The target is a bacterial cupin.

Target sequence: MIEKYNIFDEIPIDKNQEIFFEIFKNEKIKIEKIVSNGQKSPENFWYEQEKSEYILLLEGFAILQFEDFEVELKKGDCLNIKAFQKHRVKFTSLDEPTIWFAVFY

Starting binder sequence: NEEEIRAMTKEIKELMSQQRTVVNEIMELTDDEDLKEKHDVEKYEVIGAYRYMDDDEVEAVLEKAKVMLEKLKAAKAELEAQ

Nothing here is measured in a lab: every structure and every outcome comes from a computer prediction.

Q: What do p.Glu45Met and p.Asp55Lys do to the starting binder?

A: Glu45, in the binder's second helix, rests against target Phe45, and Asp55, in its third, forms a salt bridge with target Lys25. The pair is predicted to be severely damaging, and the variant cannot be placed reliably on the target. Putting lysine opposite lysine plausibly turns attraction into repulsion, though the methionine may contribute too.

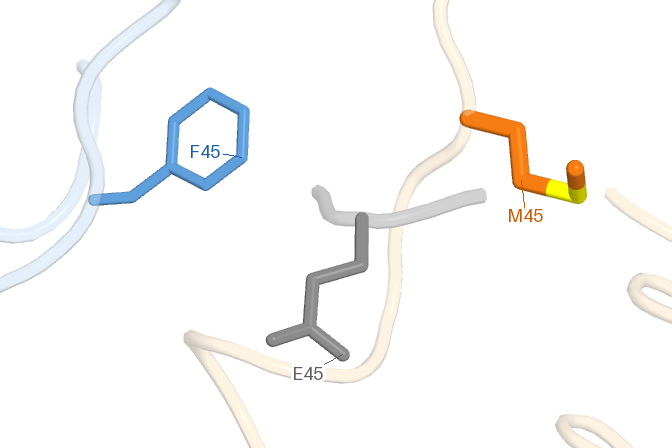
p.Glu45Met near target Phe45, with the variant overlaid on the earlier pose (old side chain gray, new orange, target residues blue). Only one of the repeated predictions is pictured each time, with dashes for its possible hydrogen bonds; the discussion ignores those that don't recur across predictions.

Q: How does the binder fare with p.Lys13Ile and p.Glu45Ala?

A: Lys13, in the first helix, only grazes target Phe20, while Glu45 leans on target Phe45. Predicted binding is reduced. Ile13 finds no lasting partner, Ala45 scarcely reaches Phe45, and packing against target Ser41, Pro42 and Tyr47 thins elsewhere. Alanine may be too short to cover the ring.

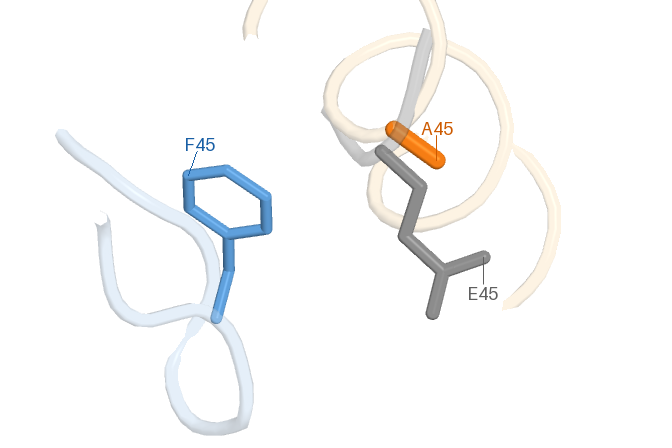
p.Glu45Ala beside target Phe45.

Q: What about two conservative edits, p.Tyr52Phe and p.Asp55Glu?

A: Binder Tyr52 packs against target Tyr47, Gln49 and Phe104 and hydrogen-bonds to Glu53, while Asp55 pairs with target Lys25. The result is a large predicted loss. Phe52 keeps the packing without the hydrogen bond, Glu55 loses the salt bridge, and the binder shifts. Keeping a charge evidently need not keep its pairing, although either edit could be responsible.

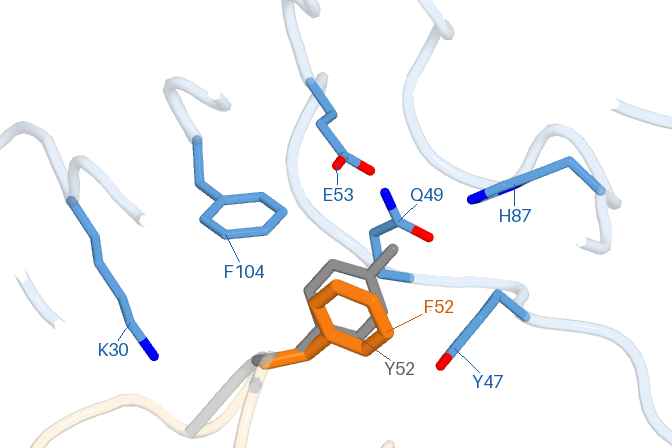
p.Tyr52Phe among target Tyr47, Gln49, Glu53 and Phe104.

Q: What happens with p.His39Tyr and p.Lys43Gln?

A: Both positions lie in the second helix, and neither holds a steady contact with the target. The pair is computed to be favorable and gives the best design so far. The new residues make no steady contact either. Elsewhere, binder Val41 picks up target Phe45 and binder Tyr50 picks up target Phe20, while some other contacts fade, including Tyr52's hydrogen bond. The contacts offer no clear explanation for the gain.

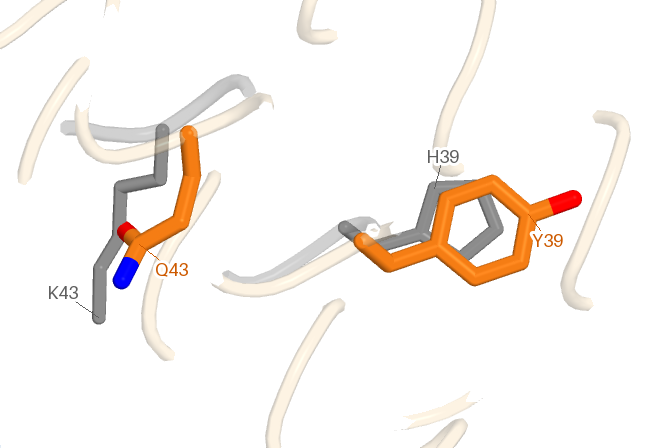
p.His39Tyr and p.Lys43Gln, with no target residue near enough to draw.

Q: What follows from p.Tyr44Glu, p.Tyr50Phe and p.Tyr52Ile?

A: Binder Tyr44 covers target Ser41, Pro42 and Phe45, Tyr50 touches target Phe20, and Tyr52 meets target Tyr47, Gln49 and Phe104. The trio is predicted to strengthen binding, and all three join the best design so far.

Glu44 still packs against Pro42 and Phe45 and adds a hydrogen bond to Tyr47, despite sitting near the target's negatively charged Glu18. Phe50 stays on Phe20, and Ile52 on Gln49 and Phe104. These two also gain backbone hydrogen bonds, to target Lys30 and Lys51 respectively. The new bonds may help, but no edit can be credited alone.

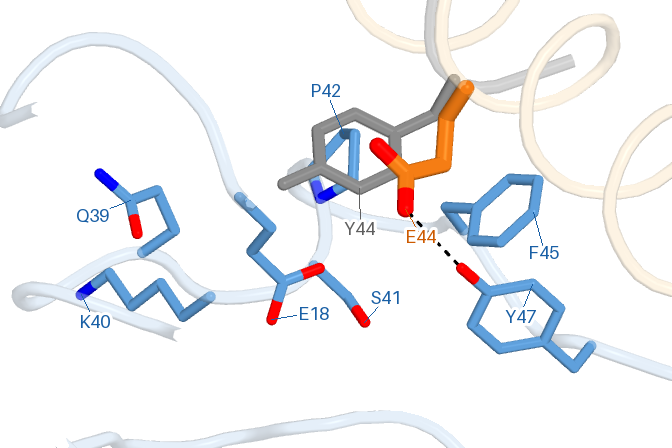
p.Tyr44Glu near target Glu18, Pro42, Phe45 and Tyr47.

Q: Where do p.Glu44Asp and p.Ile52Asn lead?

A: Glu44 reaches target Pro42, Phe45 and Tyr47, and Ile52 sits against target Gln49 and Phe104. Predicted binding is sharply reduced, with no dependable arrangement of the two chains. Aspartate may be too short to cover Pro42 and Phe45, and the simultaneous switch to a polar residue at 52 could add to the cost.

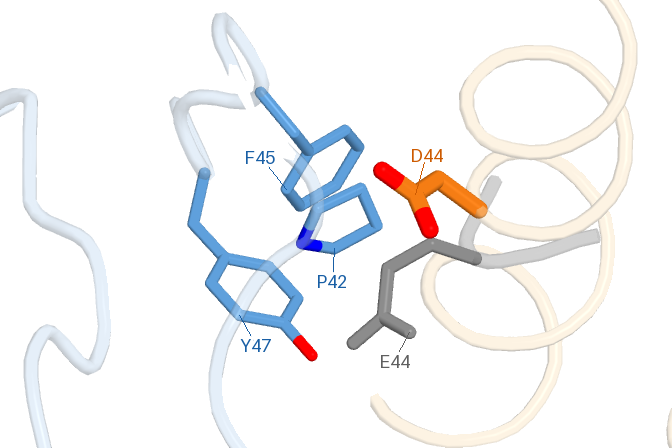
p.Glu44Asp overlaid on the earlier pose, near target Pro42, Phe45 and Tyr47.

Q: What is the effect of p.Lys13Trp, p.Met16Ser and p.Arg51Tyr?

A: In the best design so far, Lys13 hydrogen-bonds to the backbone of target Phe20, and Met16 brushes target Gln17 and Phe20. Arg51 packs against target Phe20, Glu32 and Phe104, forms salt bridges with Glu32 and Glu53, and bonds to Lys30 through its backbone. The set is computed to be highly unfavorable, leaving the binder's position uncertain. Tyrosine cannot balance two glutamates, which makes that edit the leading suspect.

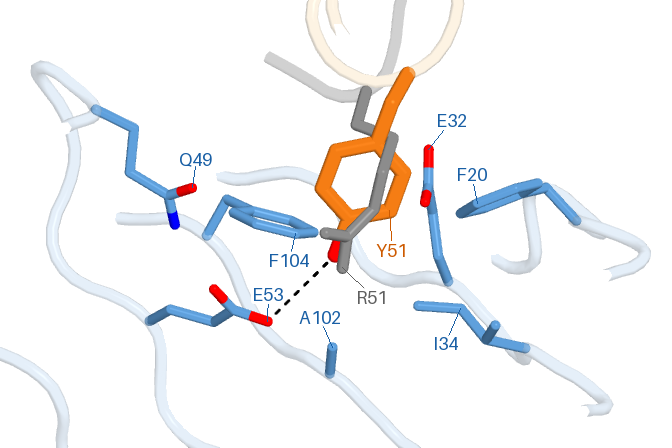
p.Arg51Tyr among target Phe20, Glu32, Glu53 and Phe104.

Q: How do p.Ser17Thr and p.Arg51Glu turn out?

A: Binder Ser17 hydrogen-bonds to target Gln17, and Arg51 bridges target Glu32 and Glu53. The pair is predicted to weaken binding greatly, and no convincing complex emerges. Threonine retains a hydroxyl, so the likelier cause is a negative charge aimed at two acidic side chains.

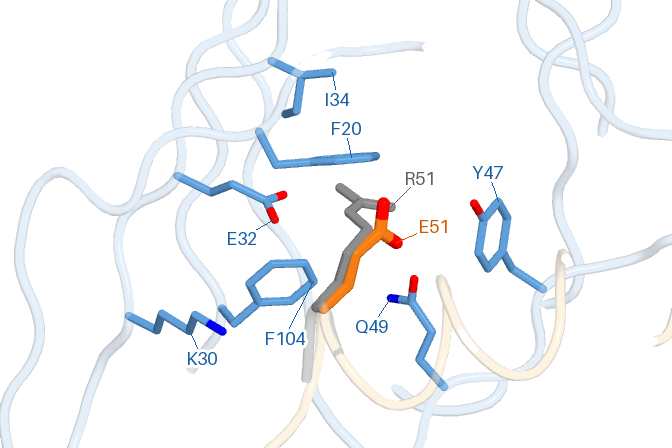
p.Arg51Glu overlaid on the earlier pose, near target Phe20, Glu32 and Phe104.

Q: Do p.Glu44Met and p.Glu45Arg make a difference?

A: Glu44 lies on target Pro42 and Phe45, bonded to Tyr47 and close to Glu18, and Glu45 also touches Phe45. The edits are predicted to be tolerated, with about the same result, and are not carried forward. Met44 keeps the packing while shedding both the hydrogen bond and the like-charge encounter, which may offset each other. Arg45 still touches Phe45, suggesting that reach matters more than charge there.

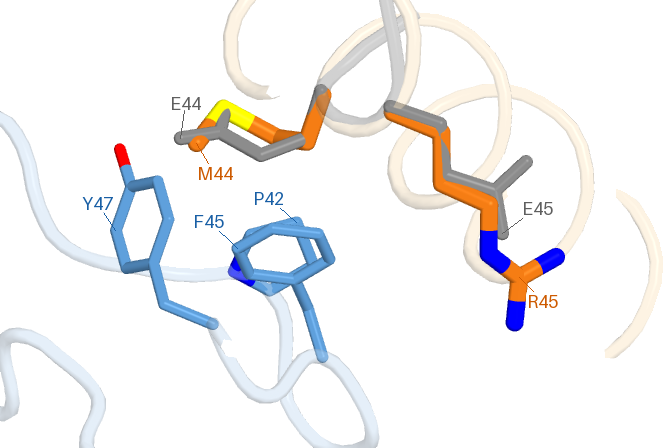
p.Glu44Met and p.Glu45Arg beside target Pro42, Phe45 and Tyr47.

Q: What comes of p.Phe50Trp with p.Asp55Glu?

A: Phe50 rests on target Phe20 and makes a backbone hydrogen bond to target Lys30, and Asp55 pairs with target Lys25. This is a predicted loss. Trp50 keeps Phe20 but drops the backbone bond, and Glu55 again misses Lys25. That repeat suggests the shorter aspartate suits the salt bridge better, though the bulkier ring may also cost something.

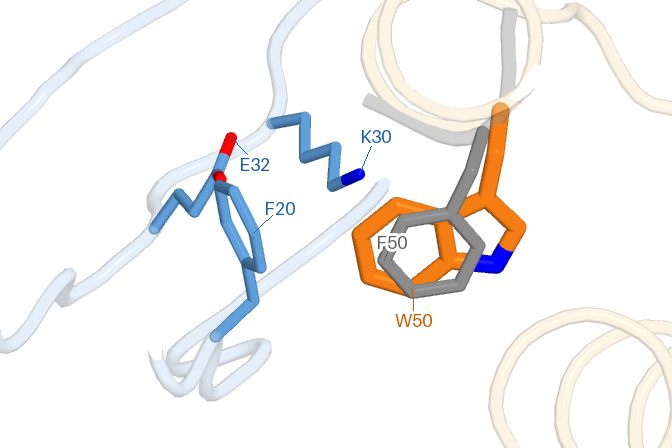
p.Phe50Trp near target Phe20, Lys30 and Glu32.

Q: How does the design respond to p.Glu44Trp and p.Ile52Tyr?

A: Glu44 contacts target Pro42, Phe45 and Tyr47 with Glu18 nearby, and Ile52 contacts target Gln49 and Phe104, plus Lys51 through its backbone. Predicted binding is improved, making this the best design so far.

Trp44 spreads across target Lys40, Ser41, Pro42, Phe45 and Tyr47, with no charge to repel Glu18. Tyr52, the starting residue restored, regains Tyr47. Broad rings probably suit these proline and aromatic surfaces well enough to outweigh the hydrogen bonds lost at binder positions 44, 50 and 52, though the share of each edit is unknown.

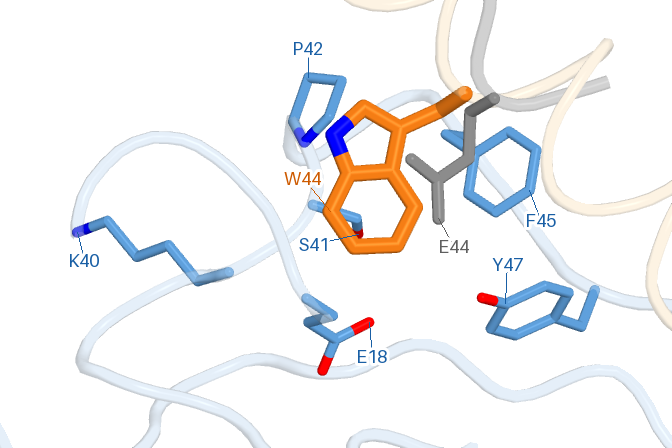
p.Glu44Trp with target Lys40, Ser41, Pro42, Phe45 and Tyr47.

Q: What do p.Arg20Phe, p.Trp44Met and p.Arg51His bring?

A: Binder Arg20 touches target Asn16, Trp44 covers the patch around target Pro42, and Arg51 pairs with target Glu32 and Glu53. They bring a steep predicted loss and no trustworthy binding position. Methionine at 44 was tolerated earlier, so suspicion falls more on histidine, which is shorter than arginine and mostly uncharged at neutral pH.

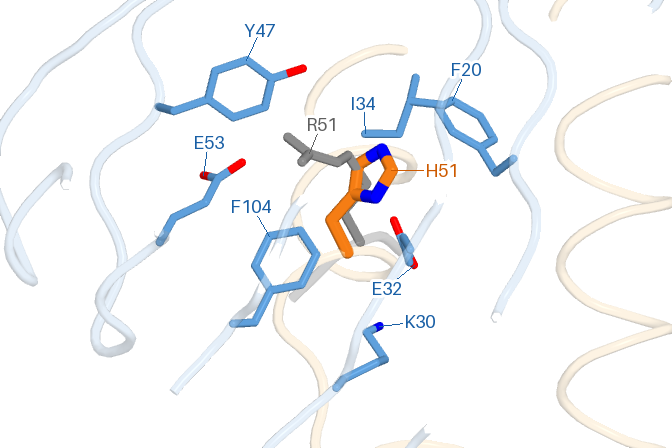
p.Arg51His among target Phe20, Glu32, Tyr47, Glu53 and Phe104.

Q: And p.Asn24His with p.Arg51Asp?

A: Asn24, in the first helix, hydrogen-bonds to target Asn16, while Arg51 holds its salt bridges amid target Phe20, Tyr47 and Phe104. The combination is predicted to be very damaging, and the binder finds no well-defined seat. Aspartate probably both falls short of the rings and repels the glutamates, with His24's part unresolved.

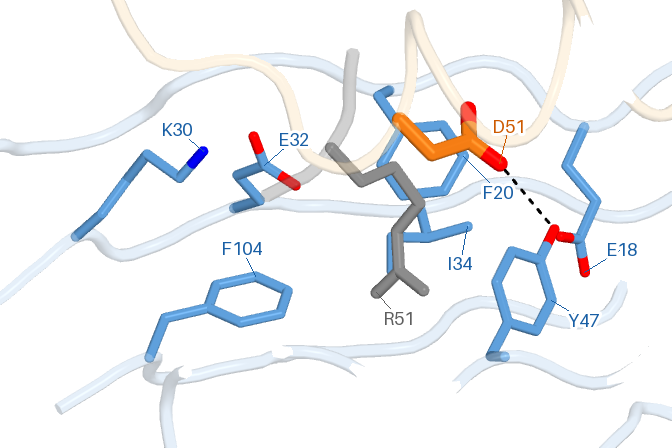
p.Arg51Asp near target Phe20, Glu32, Tyr47 and Phe104.

Q: What changes with p.Asn24Asp and p.Tyr52Trp?

A: Asn24 bonds to target Asn16, and Tyr52 lies against target Tyr47, Gln49 and Phe104. Predicted binding is greatly reduced. Asp24 loses its hold on the target. Trp52 keeps the same partners, but neighboring Arg51 stops packing against target Glu32, and binder Ser17 and Val41 lose contacts too. The missing hydrogen bond or a nudge from the larger ring could each unsettle the fit.

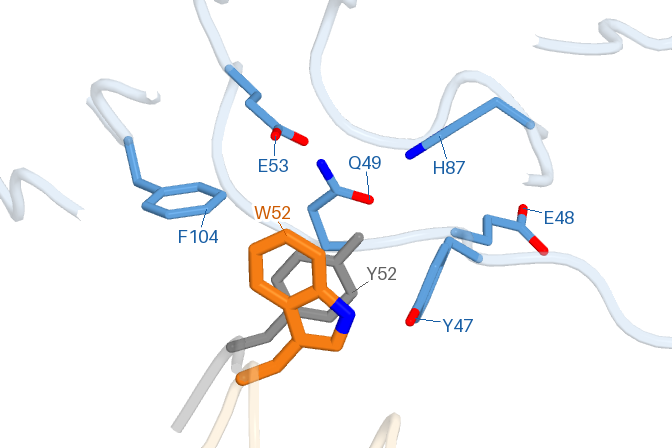
p.Tyr52Trp with target Tyr47, Gln49 and Phe104.

Q: How do p.Arg20Val and p.Tyr52Glu compare with the best design so far?

A: Arg20 rests on target Asn16, and Tyr52 on target Tyr47, Gln49 and Phe104. The pair is computed to be strongly unfavorable. Val20 still touches Asn16. Glu52 keeps Gln49 but leaves both aromatic rings and moves beside target Glu50, hydrogen-bonding to its backbone. Repulsion between those two glutamates is a plausible cause.

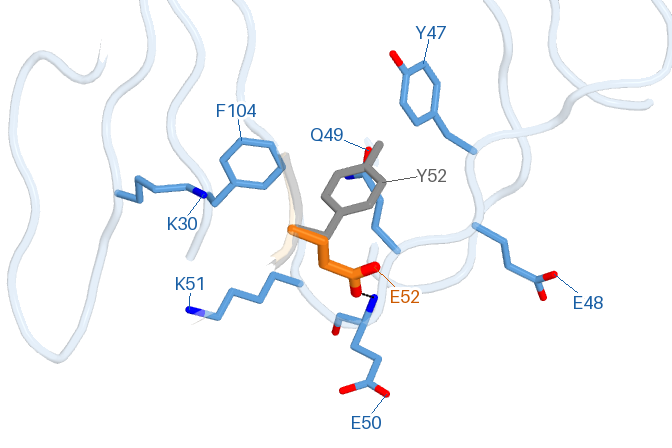
p.Tyr52Glu near target Tyr47, Gln49, Glu50 and Phe104.

Q: What results from p.Glu45His, p.Arg51Ser and p.Tyr52Phe?

A: Glu45 touches target Phe45, Arg51 engages target Glu32, Glu53 and the surrounding rings, and Tyr52 shares Tyr47 and Phe104 with it. The edits are predicted to weaken binding drastically, and the complex becomes too uncertain to read contacts from. Serine has neither arginine's reach nor its charge, a likely explanation that fits the other replacements at 51.

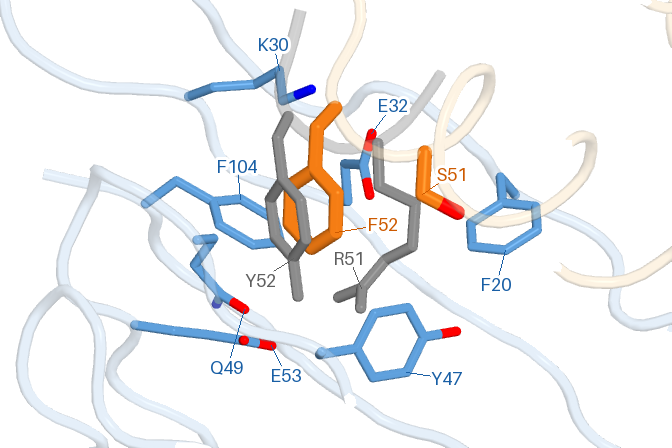
p.Arg51Ser and p.Tyr52Phe near target Glu32, Tyr47, Glu53 and Phe104.

Q: What is the outcome of p.Phe50Leu and p.Tyr52Ser?

A: Phe50 packs against target Phe20, and Tyr52 against target Tyr47, Gln49 and Phe104. Predicted binding is essentially unchanged, and the best design so far stays in place. Leu50 only skims target Phe20 and Lys30, and Ser52 just brushes Lys30. The contacts do not explain why so much packing can go, but neither ring appears indispensable.

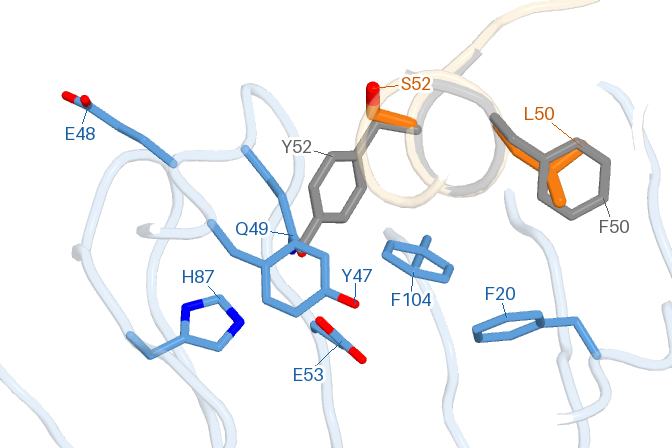
p.Phe50Leu and p.Tyr52Ser near target Phe20, Tyr47, Gln49 and Phe104.

Q: How do p.Asp40Arg and p.Ile47Leu play out?

A: Binder Asp40 touches target Pro42, and Ile47 touches target Phe20. The result is a major predicted loss. Both new residues keep those partners, yet binder Met16 loses target Phe20 and binder Glu37 loses target Asn44. The altered shapes or the reversed charge may disturb how the helices sit, but the cause is unclear.

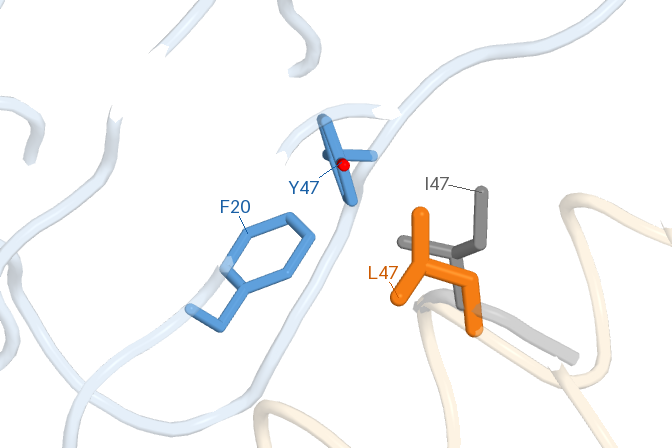
p.Ile47Leu beside target Phe20 and Tyr47.

The overall best design is the one produced by p.Glu44Trp and p.Ile52Tyr. Relative to the start it carries p.His39Tyr, p.Lys43Gln, p.Tyr44Trp and p.Tyr50Phe, and it shows a large predicted gain with a confidently modelled interface.

Final binder sequence: NEEEIRAMTKEIKELMSQQRTVVNEIMELTDDEDLKEKYDVEQWEVIGAFRYMDDDEVEAVLEKAKVMLEKLKAAKAELEAQ

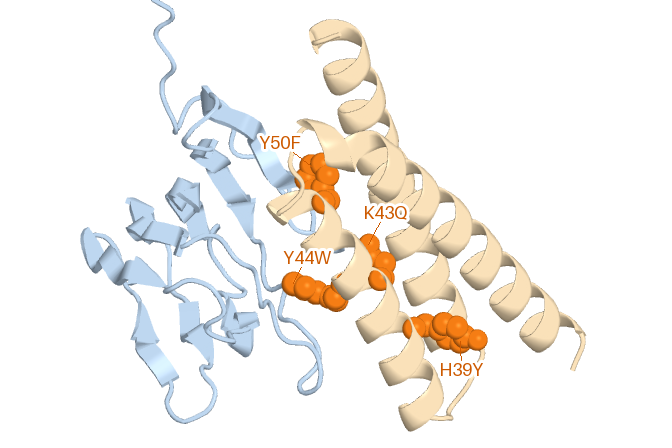
The final complex, with the target pale blue, the binder pale orange and side chains that differ from the start as orange spheres.

The predictions favor a binder built around arginine at 51, long enough to lie against target Phe20, Tyr47 and Phe104 and charged to pair with Glu32 and Glu53. They also favor aspartate at 55, facing target Lys25. Every variant that replaces either residue fares worse, although each also carries other edits.

At binder position 44, the preferred residue is tryptophan, spanning the target loop around Pro42 and Phe45, and position 45 seems to need enough length to reach Phe45. Ile47 and Phe50 cover target Phe20. Tyrosine fits at 52, though isoleucine and serine also appear in designs that hold up. Around these, the favored design keeps binder Asn24 bonded to target Asn16, Glu37 bonded to target Asn44, and Asp40 against target Pro42.

The predictions argue against acidic residues at binder positions 51 and 52, close to the target's glutamates, and against lysine opposite target Lys25. Even mild swaps, such as glutamate at 55 or leucine at 47, call for caution, since this surface appears sensitive to length and shape as well as charge.